The starting design was an antibody Fv aimed at a lettuce (Lactuca) protein with a bifunctional inhibitor/plant lipid transfer protein/seed storage helical domain. All structures and binding outcomes here were computed, not measured.

Target: MNVPYVYGIAMILFGTLLLVKTQGGITSLYCDIEKLIPCLQYGDPAVRPPSRDSECCINIREQEPCLCMFWRDPEFQEEFDTPGALRVARFCRITLPNAAICG

Starting design: VH: QVQLVQSGSELKKPGASVKVSCKASGYNPRIQFYNWVRQAPGQGLEWMGWIVTGFDASTYAQGFTGRFVFSLDTSVSTAYLQISSLKAEDTAVYYCARIRRSDSSNSFLLLGMAVWGQGTTVTVSS VL: DIQMTQSPSTLSASVGDRVTITCRASQSVRKKVAWYQQKPGKAPKLLIYKASTLQSGVPSRFSGSGSGTEFTLTISSLQPDDFATYYCQQFYYFRGTFGQGTKLEIK

Modelled complex:
């Protein structure tokens, strides 16, 4: 396990150990939407698509079990239905949240 | 809480270079979004682009892909704009600005530029 | 890039008037629009984000509406302090684009 990834998980467990009840259950302690920030750059079509080993793809794949929780937040819901999100999903081989999957 | 303090006004000759600094003070999140905005005398606001911690490259608006370079020194919480080969039409006020953070624990939404530096006037004349 | 067209370019009004400034996007930007106020010699000030959400500390006489391609900024009862230039900005891609501005002059 790489030290940065272990540290990130530990930081979630020790620095943000708040169990927040949301609609449909308890928020996972390892879910961190800030891990998706490197993926935002691919919203610019002039940027080359992400590689499978990019920080974006590694992080969104780690966070894939959390995407429905993020999607249920109205502030983030439409971010998953953008050309950039579709591009990231294609190149990172993840399934984007939507009403059929998360509803 | 966060303040952006820019470097002082500059008077330059054509062909010179200038480097404008934008220092953040107060609480400073690990991921930082710095926008640069130009305003020529008597003109409107012009988005130049931005630099974000952890992105592969800066994003430059059309017209700013040549002589304009953004950089970031996270160790001193400072963003920089460098303009090379200055021309008279580069005379303007240059602002740095940061996006509004979400009210939730999620801090990356593009919700507008809530924090602005005071502006740096660059004057290019012979 | 997405074009943002503001109207009117200049607006003259009296204290107490209700004023409306319009911004049109060249394609849908959903609700990803912010409004700014700028006074001479000062940095812009964020008024509205997400098309209609009022920034903290902004007086409630300011309001925003719209989605898709048409957006409005409304001042319900104009005050002397509201004499300024107003800008809309879109953030649909990561490529922000400002409208050209509306100068609000008090009669």
């Amino acid at each position: 396990m790489n030290v940065p990834y272990v540290y990130g998980i530990a930081m979630i467990l020790f620095g943000t150990l708040l169990l927040v009840k949301t609609q449909g259950g308890i928020t996972s302690l390892y879910c961190d939407i800030e891990k998706l920030i490197p993926c935002l750059q691919y919203g610019d079509p002039a940027v080359r698509p992400p590689s499978r080993d990019s920080e974006c793809c590694i992080n969104i794949r780690e966070q894939e079990p959390c995407l429905c929780m993020f999607w249920r937040d109205p502030e983030f819901q439409e971010e998953f239905d953008t050309p950039g999100a579709l591009r990231v999903a294609r190149f990172c081989r993840i399934t984007l949240p939507n009403a059929a999957i998360c509803g | 809480q966060v303040q952006l303090v820019q470097s002082g006004s500059e008077l330059k000759k054509p062909g010179a270079s200038v480097k404008v600094s934008c220092k953040a003070s107060g609480y400073n999140p690990r991921i930082q979004f710095y926008n640069w905005v130009r305003q020529a005398p008597g003109q409107g606001l012009e988005w130049m682009g931005w630099i974000v911690t952890g992105f592969d490259a800066s994003t430059y608006a059309q017209g700013f892909t040549g002589r304009f370079v953004f950089s970031l020194d996270t160790s001193v919480s400072t963003a920089y704009l460098q303009i090379s080969s200055l021309k008279a039409e580069d005379t303007a006020v240059y602002y740095c600005a940061r996006i509004r953070r979400s009210d939730s624990s999620n801090s990356f939404l593009l919700l507008g530029m809530a924090v602005w530096g005071q502006g740096t006037t660059v004057t290019v004349s012979s | 890039d997405i074009q943002m067209t503001q109207s009117p370019s200049t607006l003259s009004a009296s204290v107490g008037d209700r004023v409306t400034i319009t911004c049109r996007a060249s394609q849908s930007v959903r609700k990803k629009v912010a409004w700014y106020q700028q006074k001479p010699g000062k940095a812009p000030k964020l008024l509205i984000y997400k098309a209609s959400t009022l920034q903290s500390g902004v007086p409630s006489r300011f309001s925003g509406s719209g989605s898709g391609t048409e957006f409005t900024l409304t001042i319900s009862s104009l005050q002397p302090d509201d004499f300024a230039t107003y800008y809309c900005q879109q953030f649909y891609y990561f490529r922000g684009t400002f409208g050209q501005g509306t100068k609000l002059e008090i009669k």

Numbering runs sequentially along each chain. Heavy Ile31, Phe33, Phe55 and Phe108 covered a hydrophobic patch around the target's Ile37 and Leu40. Nearby, heavy Arg101 and light Lys32, Lys50 and Arg95 formed salt bridges with the target's Glu34, Glu79, Glu75 and Asp44, respectively.

## Candidate 1

The replacements were heavy Arg30→Lys, heavy Phe55→Ala and light Arg30→Gln. Heavy Arg30 had grazed target Glu34, Phe55 had covered Ile37, Pro38, Leu40 and Gln41, and light Arg30 had hydrogen-bonded to the Glu78/Asp81 backbone.

In the model, this seemed to hurt binding badly. No reliable pose emerged, perhaps because alanine left the hydrophobic patch uncovered, though the other changes could have contributed.

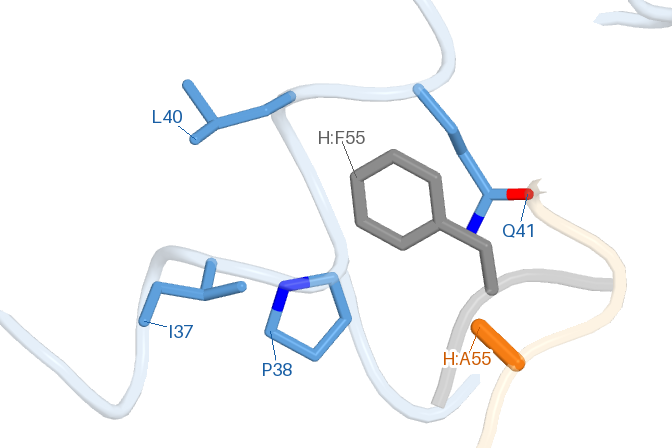
Heavy Phe55→Ala overlaid on the baseline pose, with the old side chain gray, the new orange, and target Ile37, Pro38, Leu40 and Gln41 blue. Each close-up shows one of several predicted models, with close polar atoms joined by dashes; the discussion ignores those that don't recur across predictions.

## Candidate 2

Next came heavy Arg30→Met, Ile31→Tyr and Gly54→Leu. Ile31 had rested on target Ile37, while Arg30 had skimmed Glu34, and Gly54 had skimmed Gln41 and Glu55.

The prediction suggested poorer binding. The pose was uncertain, and added bulk may have crowded the interface.

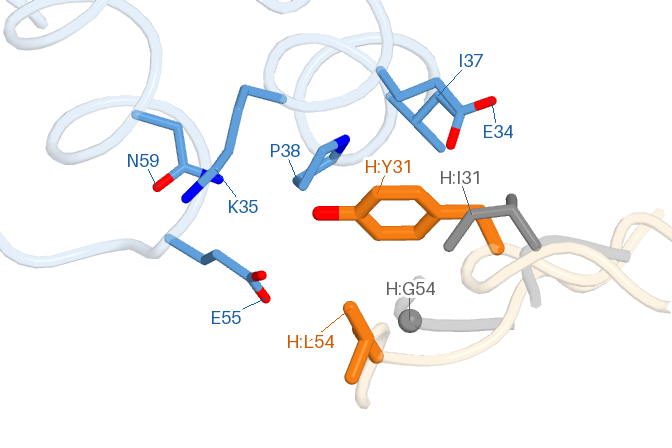
Heavy Ile31→Tyr and Gly54→Leu near target Glu34, Ile37 and Glu55.

## Candidate 3

Light Tyr93→Thr removed a ring that had leaned on target Pro83.

In a word, the predicted effect was neutral. Threonine only brushed target Gly43 and Asp44, so the ring appeared dispensable. The baseline stayed.

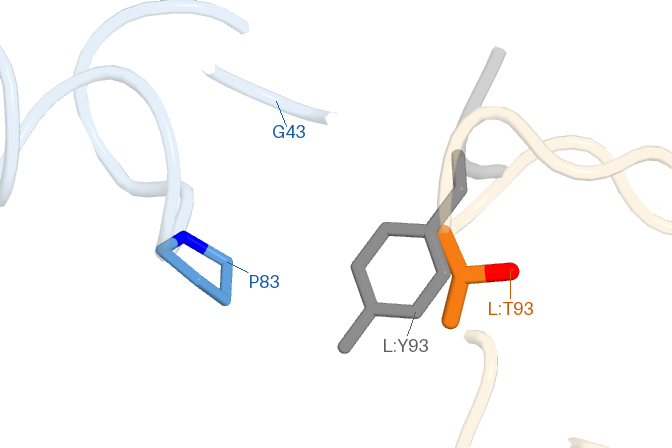
Light Tyr93→Thr with target Gly43 and Pro83.

## Candidate 4

This combined heavy Ile31→Val, Ser102→Asp and Ser104→Asp. Ile31 had touched target Ile37, Ser102 had hydrogen-bonded to Glu75, and Ser104 had no steady partner.

The variant was expected to bind about as well as the baseline, which was retained. Valine still reached Ile37 and neither aspartate engaged the target, suggesting that the lost hydrogen bond mattered little.

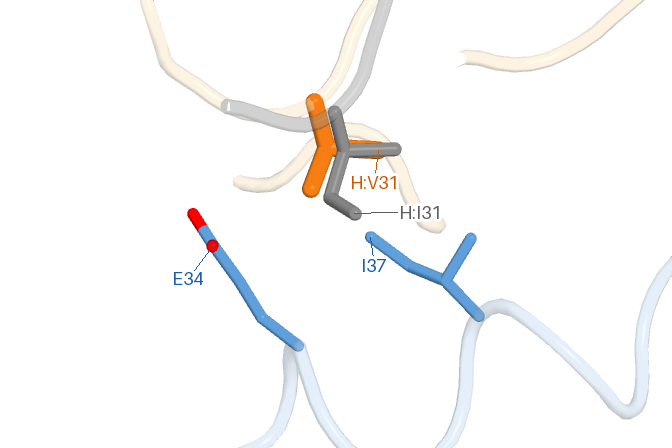
Heavy Ile31→Val beside target Glu34 and Ile37.

## Candidate 5

The replacements were heavy Asn106→Tyr, heavy Leu109→Ser and light Tyr93→Gly. The old residues had contacted, respectively, target Ile33; Glu75, Phe76 and Glu79; and Pro83.

Per the model, these probably enhanced recognition, and all entered the baseline. Tyr106 lay against target Lys21, Ile33 and Phe76, while Ser109 grazed Glu75 and Gly93 grazed Leu40. The pose shifted, bringing heavy Trp50 onto target Leu40 and heavy Val52 onto Ile37, and drawing heavy Phe55 off Leu40 and Gln41. Broader aromatic packing and the new seating may both have helped.

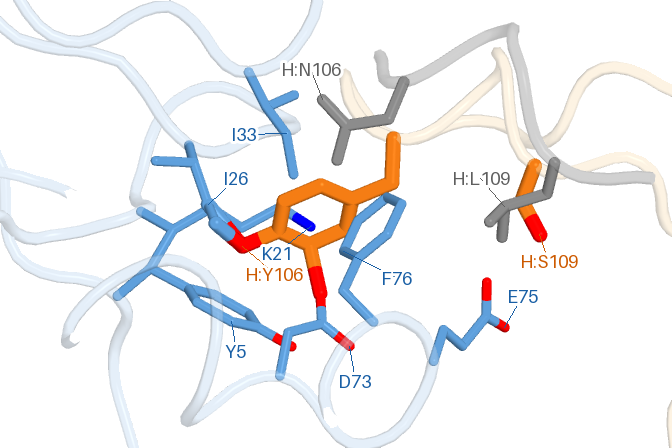
Heavy Asn106→Tyr and Leu109→Ser near target Lys21, Ile33, Glu75 and Phe76.

## Candidate 6

Here it was heavy Phe33→Trp, heavy Tyr106→Arg and light Gly93→Ala. Phe33 had covered target Ile37 and Leu40, Tyr106 had met Lys21, Ile33 and Phe76, and Gly93 had skimmed Leu40.

Honestly, the prediction looked like a wash, so nothing carried forward. Arg106 touched target Phe76 and formed a salt bridge with Asp73, Trp33 kept only Leu40, and Ala93 had no steady contact. The pose moved, and heavy Trp50 and Val52 lost their packing, so gains and losses possibly cancelled.

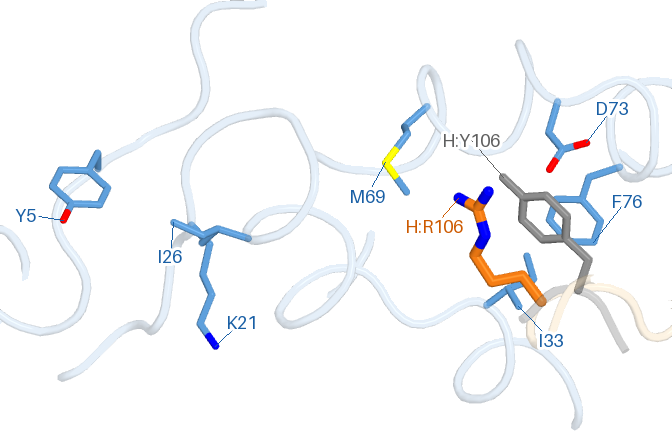
Heavy Tyr106→Arg near target Ile33, Asp73 and Phe76.

## Candidate 7

This tried heavy Phe55→Tyr, heavy Tyr106→Ser and light Arg30→Lys. Phe55 had contacted target Glu34, Ile37, Pro38 and Glu55; Tyr106, Lys21, Ile33 and Phe76; and Arg30 had paired with Glu78 and Asp81.

Modelled binding seemed to suffer severely, with no dependable pose. Serine offers little packing surface, and lysine lacks arginine's forked hydrogen-bonding head, so either might have contributed.

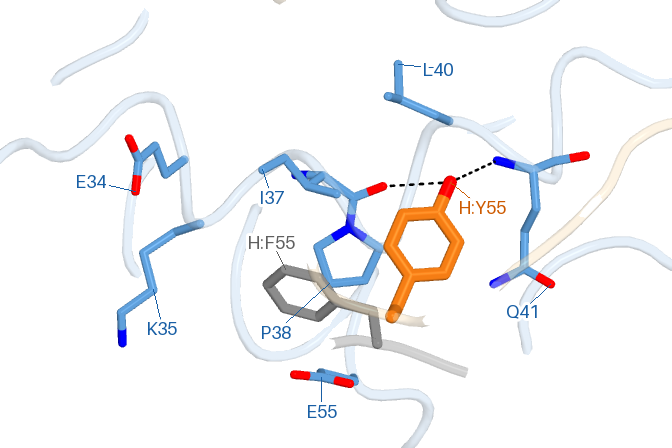
Heavy Phe55→Tyr near target Glu34, Ile37, Pro38 and Glu55.

## Candidate 8

Heavy Ile31→Asp, heavy Tyr106→Ile and light Phe94→Val altered residues that had touched, respectively, target Glu34; Lys21, Ile33 and Phe76; and Leu40.

The calculation pointed to much poorer binding and gave no trustworthy pose. Putting an acid beside Glu34 while removing aromatic rings was plausibly too much.

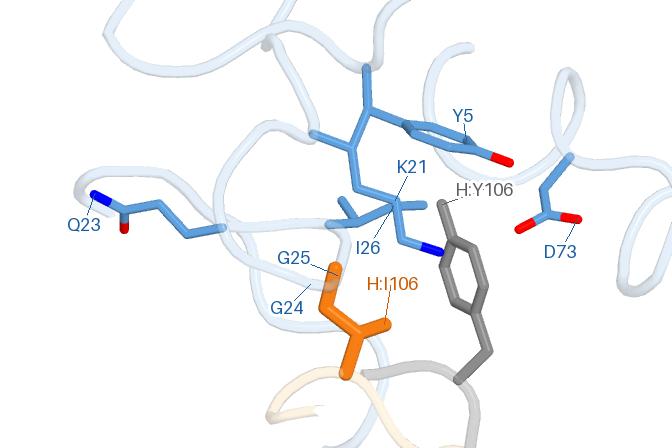
Heavy Tyr106→Ile overlaid on the baseline pose, near target Tyr5, Lys21 and Asp73.

## Candidate 9

Light Tyr92→Val shortened a side chain that had rested on target Thr82.

My one-word summary of the prediction was "better", and valine joined the baseline. It only brushed target Glu79 and Thr82, but the light Gly93 backbone now hydrogen-bonded to Glu79. Light Arg95 gained packing on target Gly43 and lost its Asp44 salt bridge. The smaller residue probably let the loop settle more snugly.

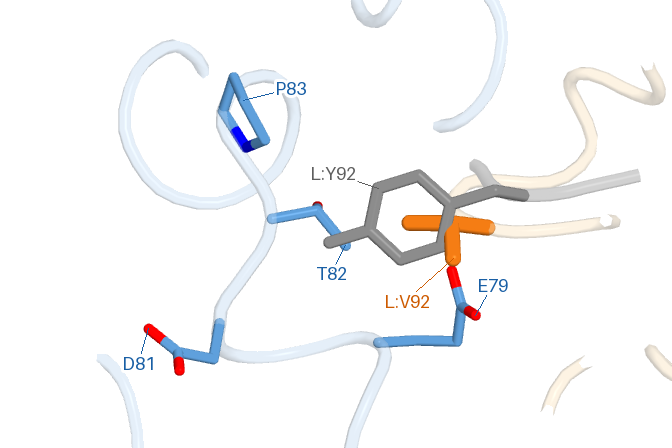
Light Tyr92→Val near target Glu79 and Thr82.

## Candidate 10

The replacements were heavy Phe55→Tyr, Ser102→Asp and Asp103→Pro. Phe55 had lain against target Glu34, Ile37 and Pro38, Ser102 had grazed Glu75, and Asp103 had no steady contact.

This variant was predicted to bind more tightly and became the baseline. Tyr55 kept that packing, added target Glu55 and hydrogen-bonded to the Glu34 backbone, while Asp102 and Pro103 stayed clear. The added hydroxyl may have helped, as might proline stiffening the loop. Tyr55's success in this company suggested that candidate 7 had suffered from its other replacements.

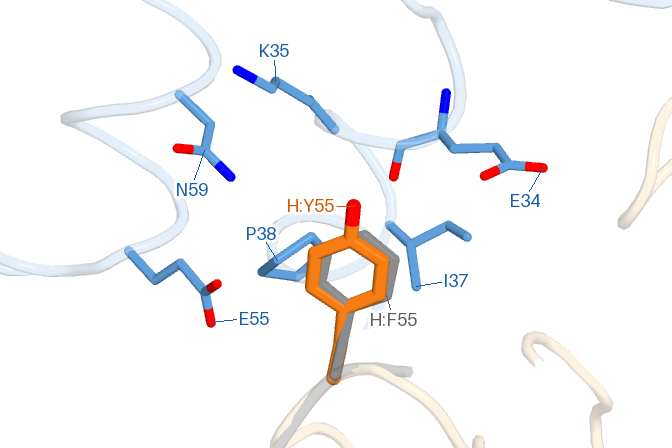
Heavy Phe55→Tyr with target Glu34, Ile37, Pro38 and Glu55.

## Candidate 11

Light Lys31→Thr changed a residue with no lasting target contact.

According to the model, recognition probably stayed intact. Threonine made no contact either, which likely explained it, although heavy Tyr106 slipped off target Asp73. The baseline stood.

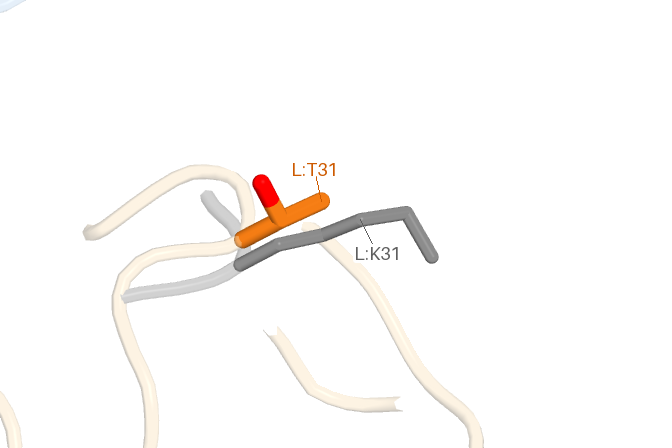
Light Lys31→Thr, with no target residue close enough to draw.

## Candidate 12

This combined heavy Tyr55→Trp, Asp56→Gly and Ser58→Gly. Tyr55 had supplied the target Glu34 backbone bond and surrounding packing, while the other two had skimmed Gln41, with Asp56 also near Glu55.

Frankly, the prediction looked like a big step backward. No convincing pose remained. Tryptophan lacks the hydroxyl, and the glycines may have loosened the loop.

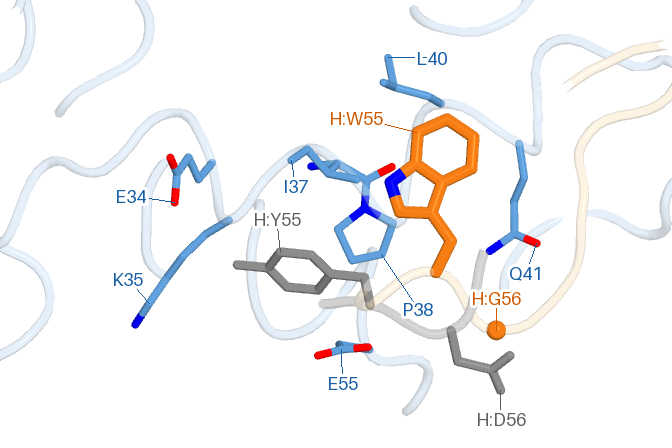
Heavy Tyr55→Trp and Asp56→Gly overlaid on the baseline pose, near target Glu34, Ile37 and Gln41.

## Candidate 13

Next were heavy Trp50→Asp, heavy Ser105→Arg and light Arg30→Ser. Trp50 had covered target Leu40, Ser105 had been unengaged, and Arg30 had hydrogen-bonded to Gln77 and touched Glu78.

These seemed to damage computed binding heavily, leaving the pose unresolved. Aspartate is a poor partner for leucine, and serine probably could not match arginine's reach.

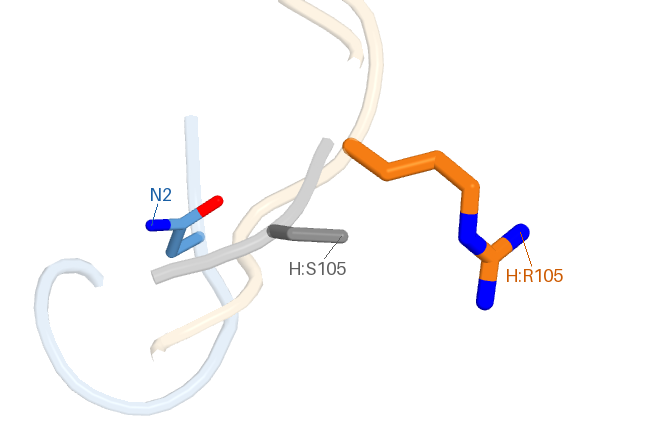
Heavy Ser105→Arg overlaid on the baseline pose, near target Asn2.

## Candidate 14

Heavy Leu110→Phe enlarged a residue without a steady target partner.

Modelling suggested essentially unchanged binding, so leucine stayed. Phenylalanine also found no partner, presumably being too far away, though light Phe94 lost contact with target Glu79.

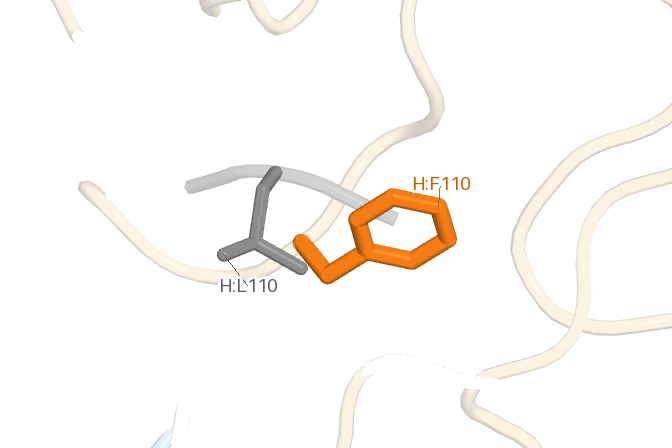
Heavy Leu110→Phe, with no target residue near enough to show.

## Candidate 15

The replacements were heavy Trp50→Glu, heavy Pro103→Ala and light Arg95→Asn. Trp50 had contacted target Leu40, Pro103 nothing consistently, and Arg95 Gly43 and Asp44.

In short, the predicted result was far worse, without a credible pose. As in candidate 13, an acid facing Leu40 was a likely culprit, but it was never tested alone.

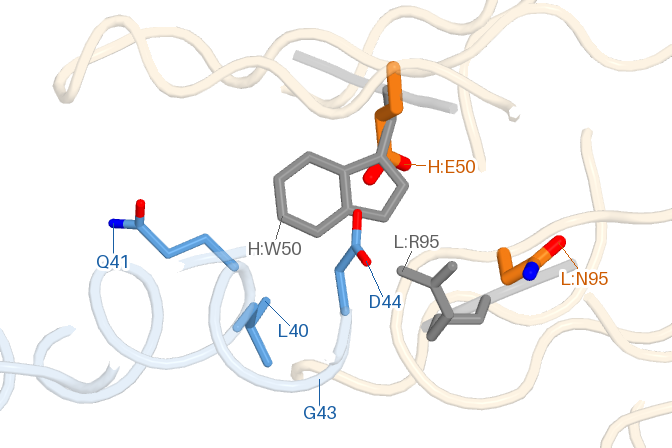
Heavy Trp50→Glu and light Arg95→Asn near target Leu40, Gly43 and Asp44.

## Candidate 16

This tried heavy Thr59→Gly, heavy Ser107→Arg and light Phe94→Trp. Thr59 had brushed target Gln41 and Asp44, Ser107 had hydrogen-bonded to Glu34, and Phe94 had touched Leu40 and Glu79.

The variant was expected to bind far less tightly. Gly59 and Arg107 made no steady contact, and Trp94 kept only Leu40. Despite its complementary charge, arginine may have been too long to replace serine's short-range bond.

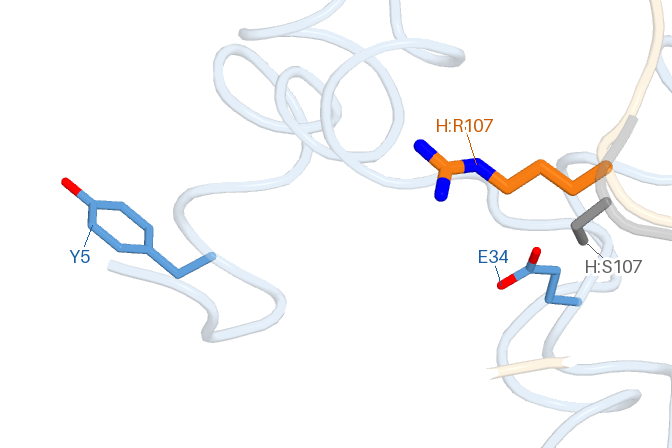
Heavy Ser107→Arg near target Tyr5 and Glu34.

## What the predictions favored

Candidate 10 was best overall, carrying heavy Tyr55, Asp102, Pro103, Tyr106 and Ser109 with light Val92 and Gly93. Its predicted binding was far better than the start's, with moderate confidence in the interface.

Final design: VH: QVQLVQSGSELKKPGASVKVSCKASGYNPRIQFYNWVRQAPGQGLEWMGWIVTGYDASTYAQGFTGRFVFSLDTSVSTAYLQISSLKAEDTAVYYCARIRRDPSSYSFSLLGMAVWGQGTTVTVSS VL: DIQMTQSPSTLSASVGDRVTITCRASQSVRKKVAWYQQKPGKAPKLLIYKASTLQSGVPSRFSGSGSGTEFTLTISSLQPDDFATYYCQQFVGFRGTFGQGTKLEIK

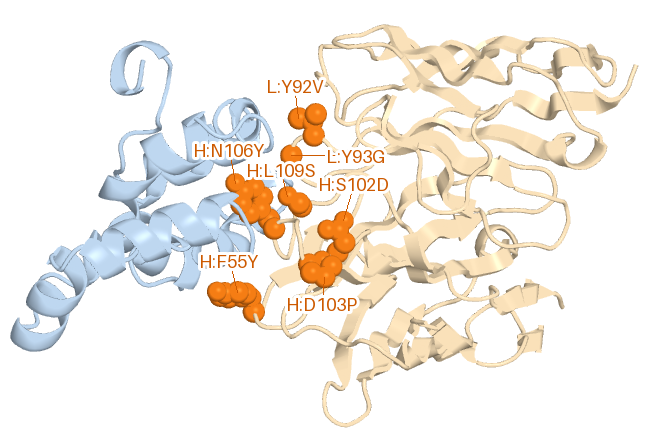
The final complex, with the target pale blue, the binder pale orange and side chains differing from the start as orange spheres.

The predictions favored hydrophobic, mostly aromatic cover for target Ile33, Ile37, Leu40 and Phe76, supplied by heavy Ile31, Phe33, Trp50, Val52, Tyr55, Tyr106 and Phe108 and light Phe94. Tyrosine suited the patch's edges, where heavy 55 and 106 could both pack and hydrogen-bond, although a candidate with arginine at 106 held level.

The target's acidic rim was matched by short hydrogen-bond donors, heavy Ser107 at Glu34 and Ser109 at Glu75, and by long basic side chains, light Arg30 and Lys32 around Glu78 and Glu79. The clearest isolated gain came from a smaller residue at light 92, apparently letting the neighboring backbone reach Glu79.

The changes to avoid were inferred from combined replacements, so they remained tentative: acids at heavy 31 or 50, alanine or tryptophan at heavy 55, serine or isoleucine at heavy 106, bulk at heavy 54 or 107, and any loss of light Arg30.